# Shaping an antibody against bacterial single-stranded DNA-binding protein

A tryptophan on a β-strand marks this site on bacterial single-stranded DNA-binding protein, alongside a helix and a strand with three consecutive methionines. The binder is an antibody Fv. All binding effects described here, like the structures behind them, are computed by a model, not measured at the bench.

Target: MSRGLNKVQIIGHLGKDPEMRYTPSGKPVTTFTVAVSRTWNNAEGEKRSETEWFNVVTWGNLAEICKQYLVKGKQVYIEGHLKTRSWDDKEKEGVKHYRVEIVANEMMMLGDRRDSNNQTHEAETSSADALNTAVEDDFPF

Starting antibody: VH: QVQLVQSGAEVKKPGASVKVSCKAFGYTFTGYFIHWVRQAPGQGLEWVGWIDPYNGKTRYAQKFQGRVTMTRDTSISTAYMELSRLRSDDTAVYYCARSRIGLAGRLDSWGQGTMVTVSS VL: DIQMTQSPSSVSASVGDRVTIACQASQYIDNKLNWYQQRPGKAPQLLIYAASNLHSGVPSRFSGSGSGTDFTLTINSLQPEDFATYYCQQSFFLPLTFGGGTKLEIK

Modelled complex:
């Protein structure tokens, strides 16, 4: 039987403070978004940039650590795998919604740990939030 | 090279306290949790708790809550575990071990252990 | 708390043998399982992390597999220095918990 590979590695900045919840069975889960920007020159030599937003989900011990140590704007390395989550629309029968999440296996804080106690990086994450949050990011369960 | 060096063996009477030290070498001390794990003679391993040396925050296993205090001195890269109101079933080898904060619970380096004997 | 059950509690084997040790978690722990080797009179040493990854410097005769609740440590072509006690440990939830250990003895 063949096996696939589902691995993701990103480095970026948190878009908002992590949110921690508990499942009915008491298992902690922490979610946050990570903005990853890239810059390149197009064929005409003009600088271009693009920001991709990732939904990160962490479970258990890692969830507690992420909630405790991460804040909006913090730079992080995240390694994990992709999972597509779906759910039925509350109002419209037969309509499904989809959300791709990174289920994190590892987290590494980058930069100065002092930044986790400071309220920095709002401008960078705010513009990315406006671009990416219209529909998909406002419906955590 | 990464090394954790612990204080020497202790013999204590029931009701006393013991404080074990763990000095870190060869890495950035404040970048890793320090865990304490004990092993009674002939028995398995039991997690006592951890401390984040950067900010001093701790988590203790419920069994030890109220009797254990973990501290550190970052100026000498040393972590401490103090266990109070000792009883005979606290007789064990106490290990310190480290884990990277974002990989918490992966104990990638261990001290040599400190034997604590509690006897009348 | 998550209970970790190892089997067998002891194994007798000869140099060159293949040995398999099982570890079962009382709850789902994803791949958040580590294996440790403890030689007599020594501290434990990390062998395998995240169920299947060898720690730096660990010989390739060691391998790990499993996810969810059922995990296996395999030692191929047993060497004299492999006679030790082996512990599994989950890191998914606090408190961290260890299996009861498997003592590997020379036959």
């Amino acid at each position: 039987m063949s096996r696939g590979l589902n691995k993701v590695q990103i480095i970026g900045h948190l878009g908002k403070d992590p949110e921690m919840r508990y499942t009915p069975s008491g298992k902690p889960v922490t979610t946050f978004t990570v903005a990853v920007s890239r810059t390149w020159n197009n064929a005409e030599g003009e600088k271009r940039s693009e920001t991709e937003w990732f939904n990160v989900v962490t479970w258990g011990n890692l969830a507690e650590i992420c909630k405790q140590y991460l804040v909006k704007g913090k730079q992080v390395y995240i390694e994990g795998h992709l999972k597509t989550r779906s759910w039925d629309d509350k109002e419209k029968e037969g309509v499904k919604h989809y959300r791709v999440e990174i289920v994190a296996n590892e987290m590494m804080m980058l930069g100065d740990r002092r930044d986790s106690n400071n309220q920095t990086h709002e401008a960078e994450t705010s513009s990315a939030d406006a671009l990416n949050t219209a529909v998909e990011d406002d419906f955590p369960f | 090279q990464v090394q954790l060096v612990q204080s020497g063996a202790e013999v204590k009477k029931p009701g006393a306290s013991v404080k074990v030290s763990c000095k870190a070498f060869g890495y950035t001390f404040t970048g890793y949790f320090i865990h304490w794990v004990r092993q009674a003679p002939g028995q398995g391993l039991e997690w006592v708790g951890w401390i984040d040396p950067y900010n001093g925050k701790t988590r203790y296993a419920q069994k030890f809550q109220g009797r254990v205090t973990m501290t550190r001195d970052t100026s000498i890269s040393t972590a401490y575990m103090e266990l109070s109101r000792l009883r005979s079933d606290d007789t064990a080898v106490y290990y310190c071990a480290r884990s990277r904060i974002g990989l918490a619970g992966r104990l990638d380096s261990w001290g040599q252990g400190t034997m604590v004997t509690v006897s009348s | 708390d998550i209970q970790m059950t190892q089997s067998p509690s002891s194994v007798s084997a000869s140099v060159g043998d293949r040995v398999t040790i099982a570890c079962q978690a009382s709850q789902y722990i994803d791949n958040k399982l580590n294996w440790y080797q403890q030689r007599p009179g020594k501290a434990p040493q990390l062998l395998i992390y995240a169920a299947s990854n060898l720690h730096s410097g660990v010989p390739s005769r060691f391998s790990g597999s499993g996810s969810g609740t059922d995990f296996t440590l395999t030692i191929n072509s047993l060497q004299p220095e492999d006679f030790a006690t082996y512990y599994c440990q989950q890191s998914f939830f606090l408190p961290l918990t260890f299996g009861g250990g498997t003592k590997l003895e020379i036959k």

Numbering is sequential along each chain. Antibody residues are labelled heavy or light, and all others belong to the target.

Initially, heavy Phe33 and heavy Trp50 rest against Ile65 in the helix, while the third heavy loop reaches from Glu106 to Met109. The third light loop covers Lys27, Trp59 and Asn61. Each candidate is built from, and compared with, the best design so far.

## Candidate 1

Problem: What happens when heavy Tyr54Asp is paired with heavy Gly102Leu?

Solution: Predicted affinity falls sharply, and the starting design stays. Originally, heavy Tyr54 lies against Arg113, and heavy Gly102 grazes Leu62, Glu106 and Met107. The candidate cannot be placed reliably on the target, so its contacts are unknown. Leucine may crowd a spot suited to glycine, but either swap could be responsible.

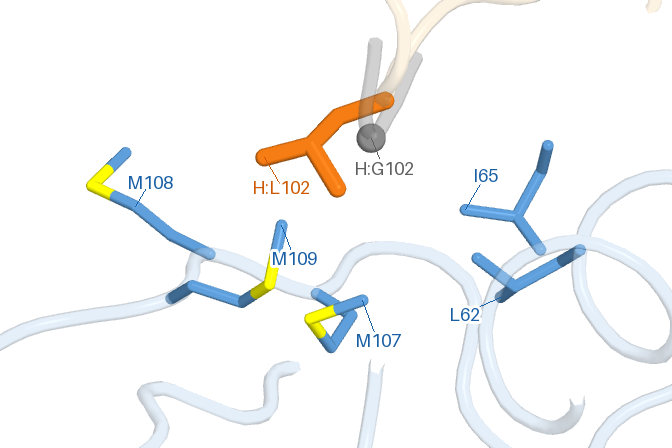
Heavy Gly102Leu near Leu62, Ile65 and Met107 to Met109, with the old side chain gray, the new one orange and target residues blue. Throughout, dashed lines are the polar contacts of just the one model drawn; the text counts only contacts that most of the models share.

## Candidate 2

Problem: How does the antibody fare with heavy Gly31Arg and heavy Leu103Ser?

Solution: It ranks better, and both swaps are kept. Heavy Ser103 hydrogen-bonds to Glu106, where leucine only leaned on it, and a hydroxyl plausibly suits that carboxylate better. Heavy Arg31 brushes Gly111 and Arg113, whereas glycine had no lasting contact. Elsewhere, packing is gained at Tyr69 and lost at Ile65 and Met108.

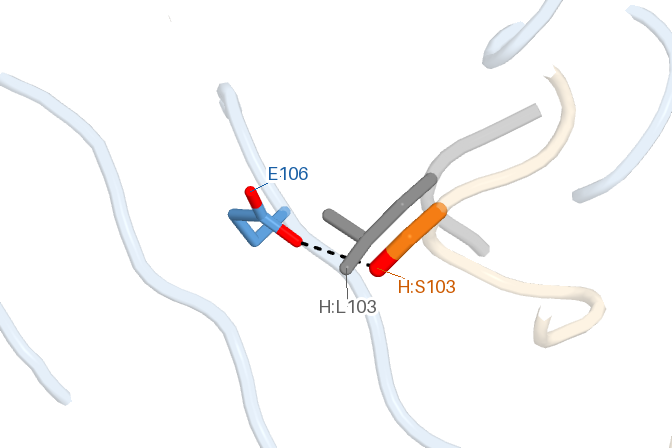
Heavy Leu103Ser beside target Glu106.

## Candidate 3

Problem: What is the effect of heavy Asn55Ser with heavy Gly102Tyr?

Solution: Predicted binding is reduced, so neither is retained. Heavy position 55 stays marginal. Heavy Tyr102 spreads across Met107, Met108 and Met109, but heavy Ile101 leaves Met109 and light Phe92 leaves Trp59. The new ring seems to win its contacts by displacing established ones.

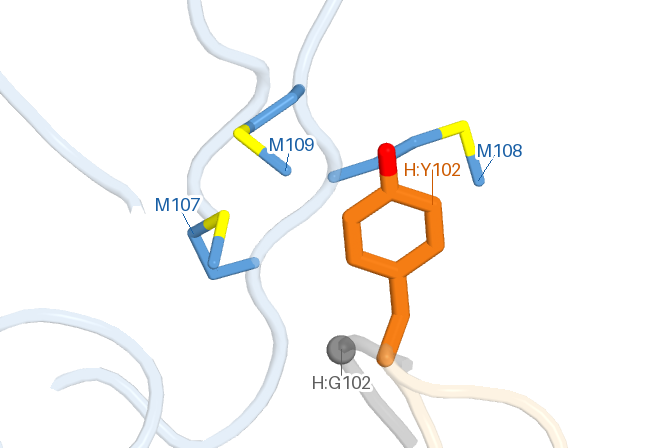
Heavy Gly102Tyr with target Met107, Met108 and Met109.

## Candidate 4

Problem: Where do heavy Arg31Lys and heavy Asn55His leave the design?

Solution: Predicted binding is essentially unchanged, and the best design so far stands. Heavy His55 settles against Tyr69, which asparagine only skimmed, while heavy Lys31 loses arginine's faint contacts. Heavy Phe33 regains Ile65, but light Tyr28 loses Phe141. These shifts may cancel or simply matter little.

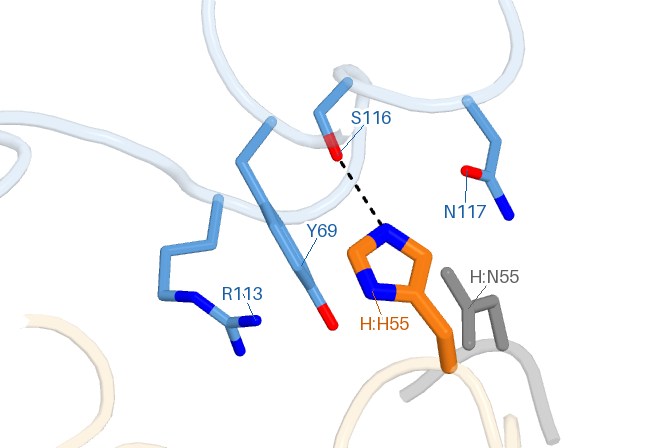
Heavy Asn55His near target Tyr69, Arg113 and Asn117.

## Candidate 5

Problem: Heavy Asp52Glu and light Phe92Trp each enlarge a side chain while preserving its character. What follows?

Solution: The pair is computed to be unfavorable and is dropped. Heavy Glu52 hydrogen-bonds to Gln68 and Tyr69 but lacks aspartate's salt bridge to Arg113. Light Trp92 holds Trp59 and Asn61 but loses Phe139. The antibody also shifts, breaking the backbone hydrogen bond from heavy Thr30 to Arg113. Length and shape apparently matter at one or both positions.

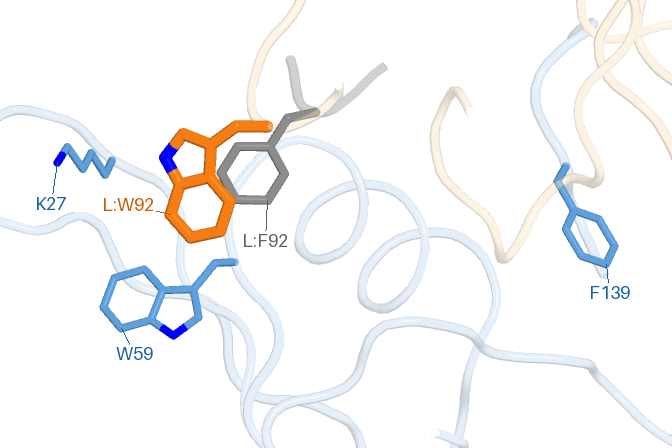
Light Phe92Trp among target Lys27, Trp59 and Phe139.

## Candidate 6

Problem: What comes of heavy Ala104Ser together with light Asn31Ile?

Solution: Predicted affinity rises, and both swaps carry forward. Heavy Ser104 hydrogen-bonds to Asn61, which alanine hardly reached. Light Ile31 meets Asn105, where asparagine had no steady partner. Heavy Arg100 also engages Met108 and the Met107 backbone, and heavy Phe33 returns to Ile65. The added hydroxyl may help seat the loop, though the two swaps are not separated here.

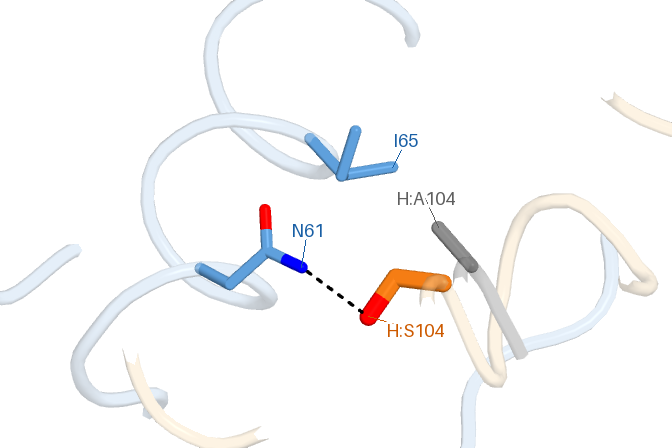
Heavy Ala104Ser beside target Asn61 and Ile65.

## Candidate 7

Problem: How does a design with heavy Phe33Ile and heavy Ser103Tyr compare?

Solution: It ranks far worse and is set aside. Heavy Phe33 covered Ile65 and Tyr69, whereas isoleucine scarcely reaches Ile65. Heavy Tyr103 presses on Glu106, and heavy Arg100 loses its bonds to Glu106 and Met107. Removing a ring from the helix contact and adding one beside the strand could both be costly.

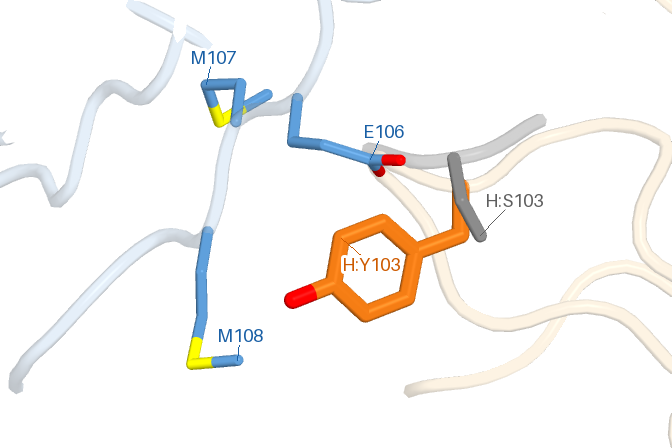
Heavy Ser103Tyr with target Glu106, Met107 and Met108.

## Candidate 8

Problem: What do the neighboring swaps heavy Tyr54Asp and heavy Asn55Ser do?

Solution: They are computed to be roughly neutral and are not adopted. Heavy position 54 gives up its contact with Arg114, and heavy position 55 trades a glancing touch on Tyr69 for one on Gln68. This tolerance suggests that replacing heavy Gly102 is the main liability in candidates 1 and 3.

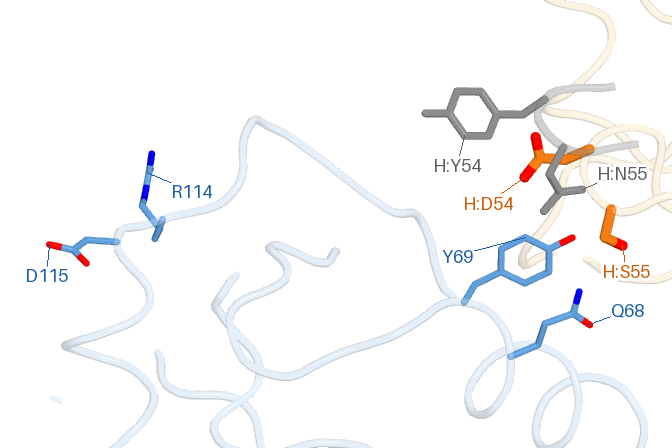
Heavy Tyr54Asp and heavy Asn55Ser near target Gln68, Tyr69 and Arg114.

## Candidate 9

Problem: Light Ile31Asn restores a starting residue, accompanied by light Lys32Asn. What is the result?

Solution: Predicted affinity holds about level, so the best design so far remains. Both asparagines only graze Asn105, giving up close packing and lysine's hydrogen bond to its backbone. Light Asp30 gains a hydrogen bond to Asn105, perhaps compensating. Light Ile31 looks dispensable, which points tentatively to heavy Ser104 in candidate 6.

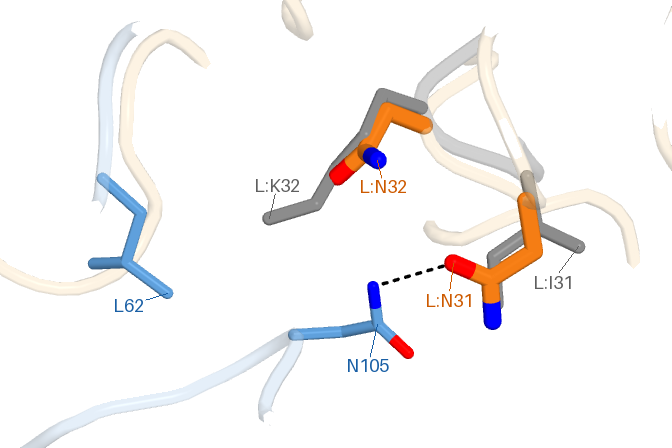
Light Ile31Asn and light Lys32Asn beside target Leu62 and Asn105.

## Candidate 10

Problem: What if light Ile31Asn comes with light Phe93Glu instead?

Solution: This combination is predicted to impair binding and is discarded. Light Phe93 lay against Lys27 and Gly60, while glutamate forms a salt bridge with Lys27. Contact with Asn105 also loosens at light positions 31 and 32. Since the reversion is tolerated in candidate 9, the likelier explanation is that a charge pair cannot replace the ring's broad surface.

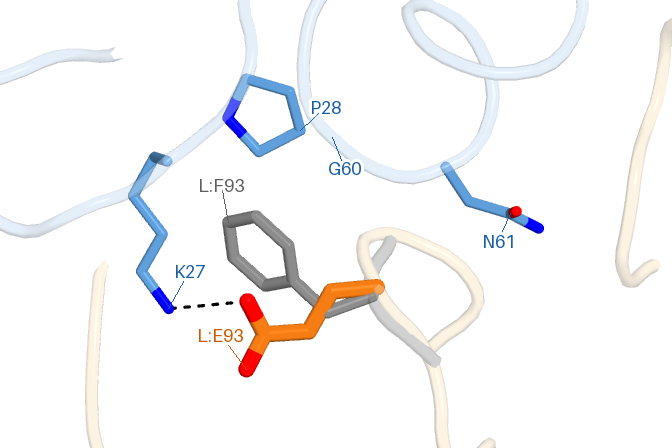
Light Phe93Glu with target Lys27, Pro28, Gly60 and Asn61.

## Candidate 11

Problem: How do the uncharged swaps light Ile31Leu and light Phe93Gln perform?

Solution: Predicted affinity falls, and neither is kept. Light Gln93 abandons Lys27 and Gly60 for a faint touch on Asn61, and light Leu31 sits more loosely on Asn105. New packing elsewhere, on Asn61, Gly60 and Phe141, does not appear to compensate. Both polar replacements point to the value of light Phe93.

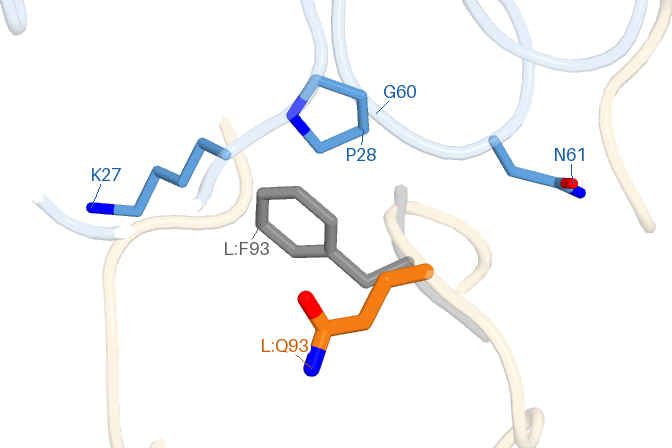
Light Phe93Gln near target Lys27, Pro28, Gly60 and Asn61.

## Candidate 12

Problem: Heavy Tyr54Asp and heavy Arg100Glu both introduce acids. How does the design respond?

Solution: It ranks about the same, and the swaps are left behind. Heavy Glu100 loses arginine's salt bridge to Glu106, its hydrogen bond to the Met107 backbone and most contact with Met108. Heavy Asp54 exchanges packing on Arg114 for a salt bridge to Arg113. Either that bridge offsets the losses, or heavy Arg100 contributes less than its contacts suggest.

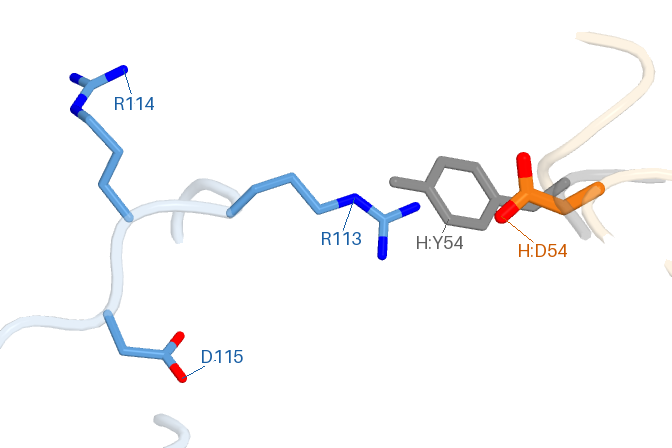
Heavy Tyr54Asp beside target Arg113, Arg114 and Asp115.

## Candidate 13

Problem: What results from heavy Arg100Lys plus heavy Ser104Lys?

Solution: Predicted binding is greatly reduced, and both are rejected. The old residues bonded to Glu106, Met107 and Asn61, but no dependable arrangement emerges to show what the lysines do. Because heavy position 100 accepts even a charge reversal in candidate 12, suspicion falls on the long lysine replacing the small heavy Ser104.

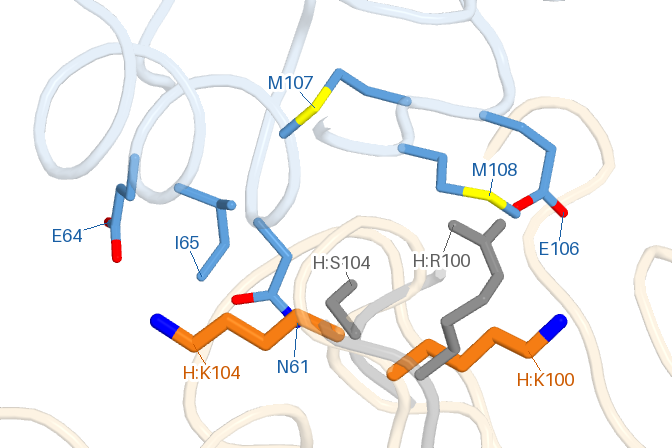
Heavy Ser104Lys and heavy Arg100Lys near target Asn61, Glu64, Glu106 and Met108.

## Candidate 14

Problem: How do two tyrosines, light Gln27Tyr and light Leu94Tyr, affect the design?

Solution: They are predicted to improve binding and join the best design so far. Light Tyr27 lies against Lys27 and Phe139, where glutamine merely brushed Lys27. Light Tyr94 keeps leucine's contact with Asn61 and extends to Glu64. Light Tyr28 also gains Phe141, and the light Ser91 backbone hydrogen-bonds to Asn61. The rings probably help by widening the interface, though their shares are unknown.

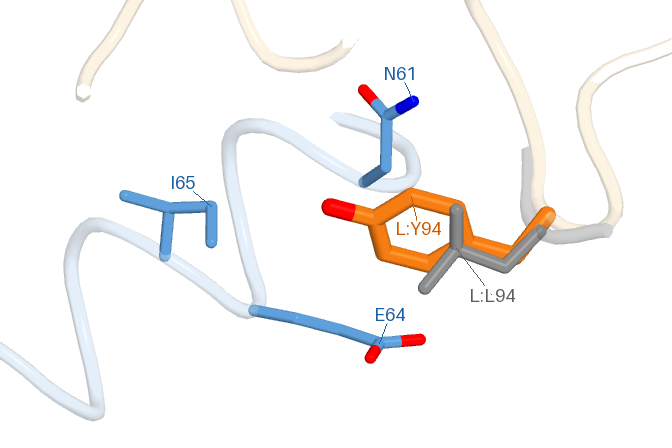
Light Leu94Tyr with target Asn61, Glu64 and Ile65.

## Candidate 15

Problem: What is the outcome of heavy Ile101Arg with light Ser91Glu?

Solution: The pair is computed to be strongly unfavorable and goes no further. Heavy Ile101 rested on Met109, and light Ser91 bonded to Asn61 through its backbone. The new complex is too uncertain to interpret, but placing charge against methionine, or burying it within the interface, could be expensive.

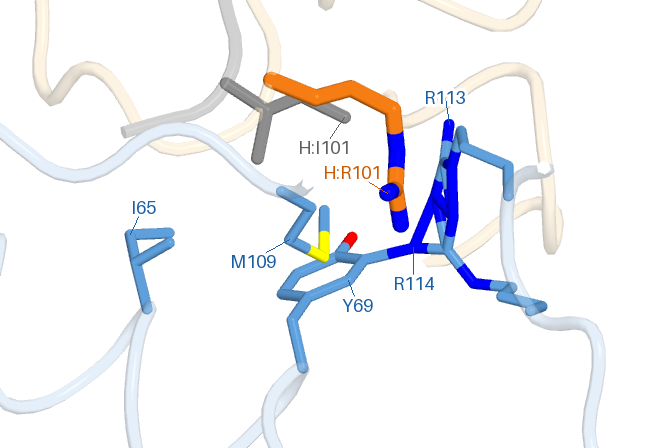
Heavy Ile101Arg, laid onto the earlier design's pose, near target Ile65, Tyr69, Met109 and Arg113.

## Candidate 16

Problem: Where does a candidate with heavy Gly102Gln and light Ser91Arg rank?

Solution: It ranks worse, so both swaps are dropped. Light Arg91 keeps the backbone bond to Asn61 and adds a salt bridge to Glu106. However, heavy Gln102 replaces glycine's backbone hydrogen bond to Met107 with simple packing, and heavy Arg100 loses Glu106, Met107 and Met108. A side chain at heavy position 102 again seems to disturb the loop's fit, although light Arg91 may also compete for Glu106.

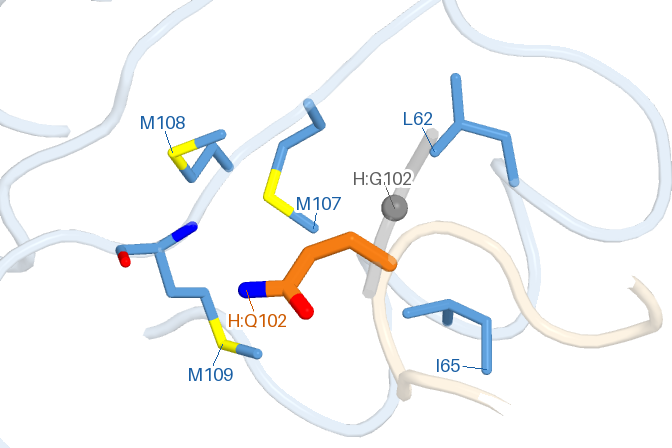
Heavy Gly102Gln among target Leu62, Ile65 and Met107 to Met109.

## Candidate 17

Problem: What changes with light Tyr27Arg and light Asp30Leu?

Solution: Predicted affinity falls, and neither swap is taken up. Light Arg27 finds no stable partner, forfeiting tyrosine's contacts with Lys27 and Phe139, while light Leu30 touches Phe141 as aspartate did. The lost ring is the likelier cause, perhaps compounded by positive charge near Lys27.

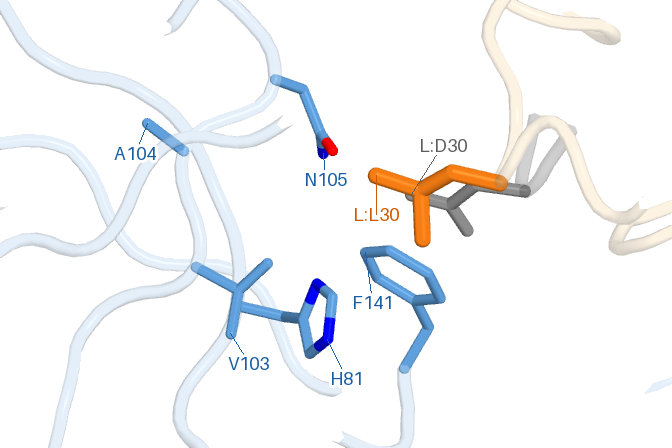
Light Asp30Leu near target His81, Asn105 and Phe141.

## The resulting design

Candidate 14 is the overall best and ranks far better than the start. Its heavy chain carries Gly31Arg, Leu103Ser and Ala104Ser, and its light chain carries Gln27Tyr, Asn31Ile and Leu94Tyr. Its interface is predicted with confidence.

Final antibody: VH: QVQLVQSGAEVKKPGASVKVSCKAFGYTFTRYFIHWVRQAPGQGLEWVGWIDPYNGKTRYAQKFQGRVTMTRDTSISTAYMELSRLRSDDTAVYYCARSRIGSSGRLDSWGQGTMVTVSS VL: DIQMTQSPSSVSASVGDRVTIACQASYYIDIKLNWYQQRPGKAPQLLIYAASNLHSGVPSRFSGSGSGTDFTLTINSLQPEDFATYYCQQSFFYPLTFGGGTKLEIK

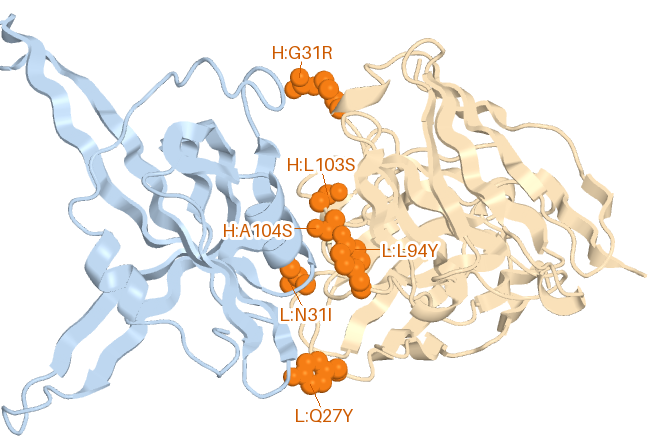
The whole final complex, with the target pale blue, the antibody pale orange and side chains that differ from the start as orange spheres.

## What this target wants

The predictions favor small residues in the third heavy loop: heavy Gly102 against the Met107 backbone, heavy Ser103 near Glu106 and heavy Ser104 bonded to Asn61. Around them, they favor hydrophobic heavy Ile101 on Met109, aromatic heavy Phe33 on Ile65 and Tyr69, and the short acid heavy Asp52 linking Tyr69 and Arg113.

On the light chain, the predictions favor rings: light Tyr27 and light Phe93 around Lys27 and Phe139, light Phe92 on Trp59, and light Tyr94 over Asn61 and Glu64. Heavy positions 31, 54, 55 and 100 and light positions 31 and 32 appear more forgiving.

Because swaps come in pairs, these preferences remain inferences. They argue against adding bulk at heavy positions 102 to 104, putting charge at heavy position 101 or light position 91, and trading the rings at light positions 27 and 93 for flexible polar side chains, even when a salt bridge is on offer.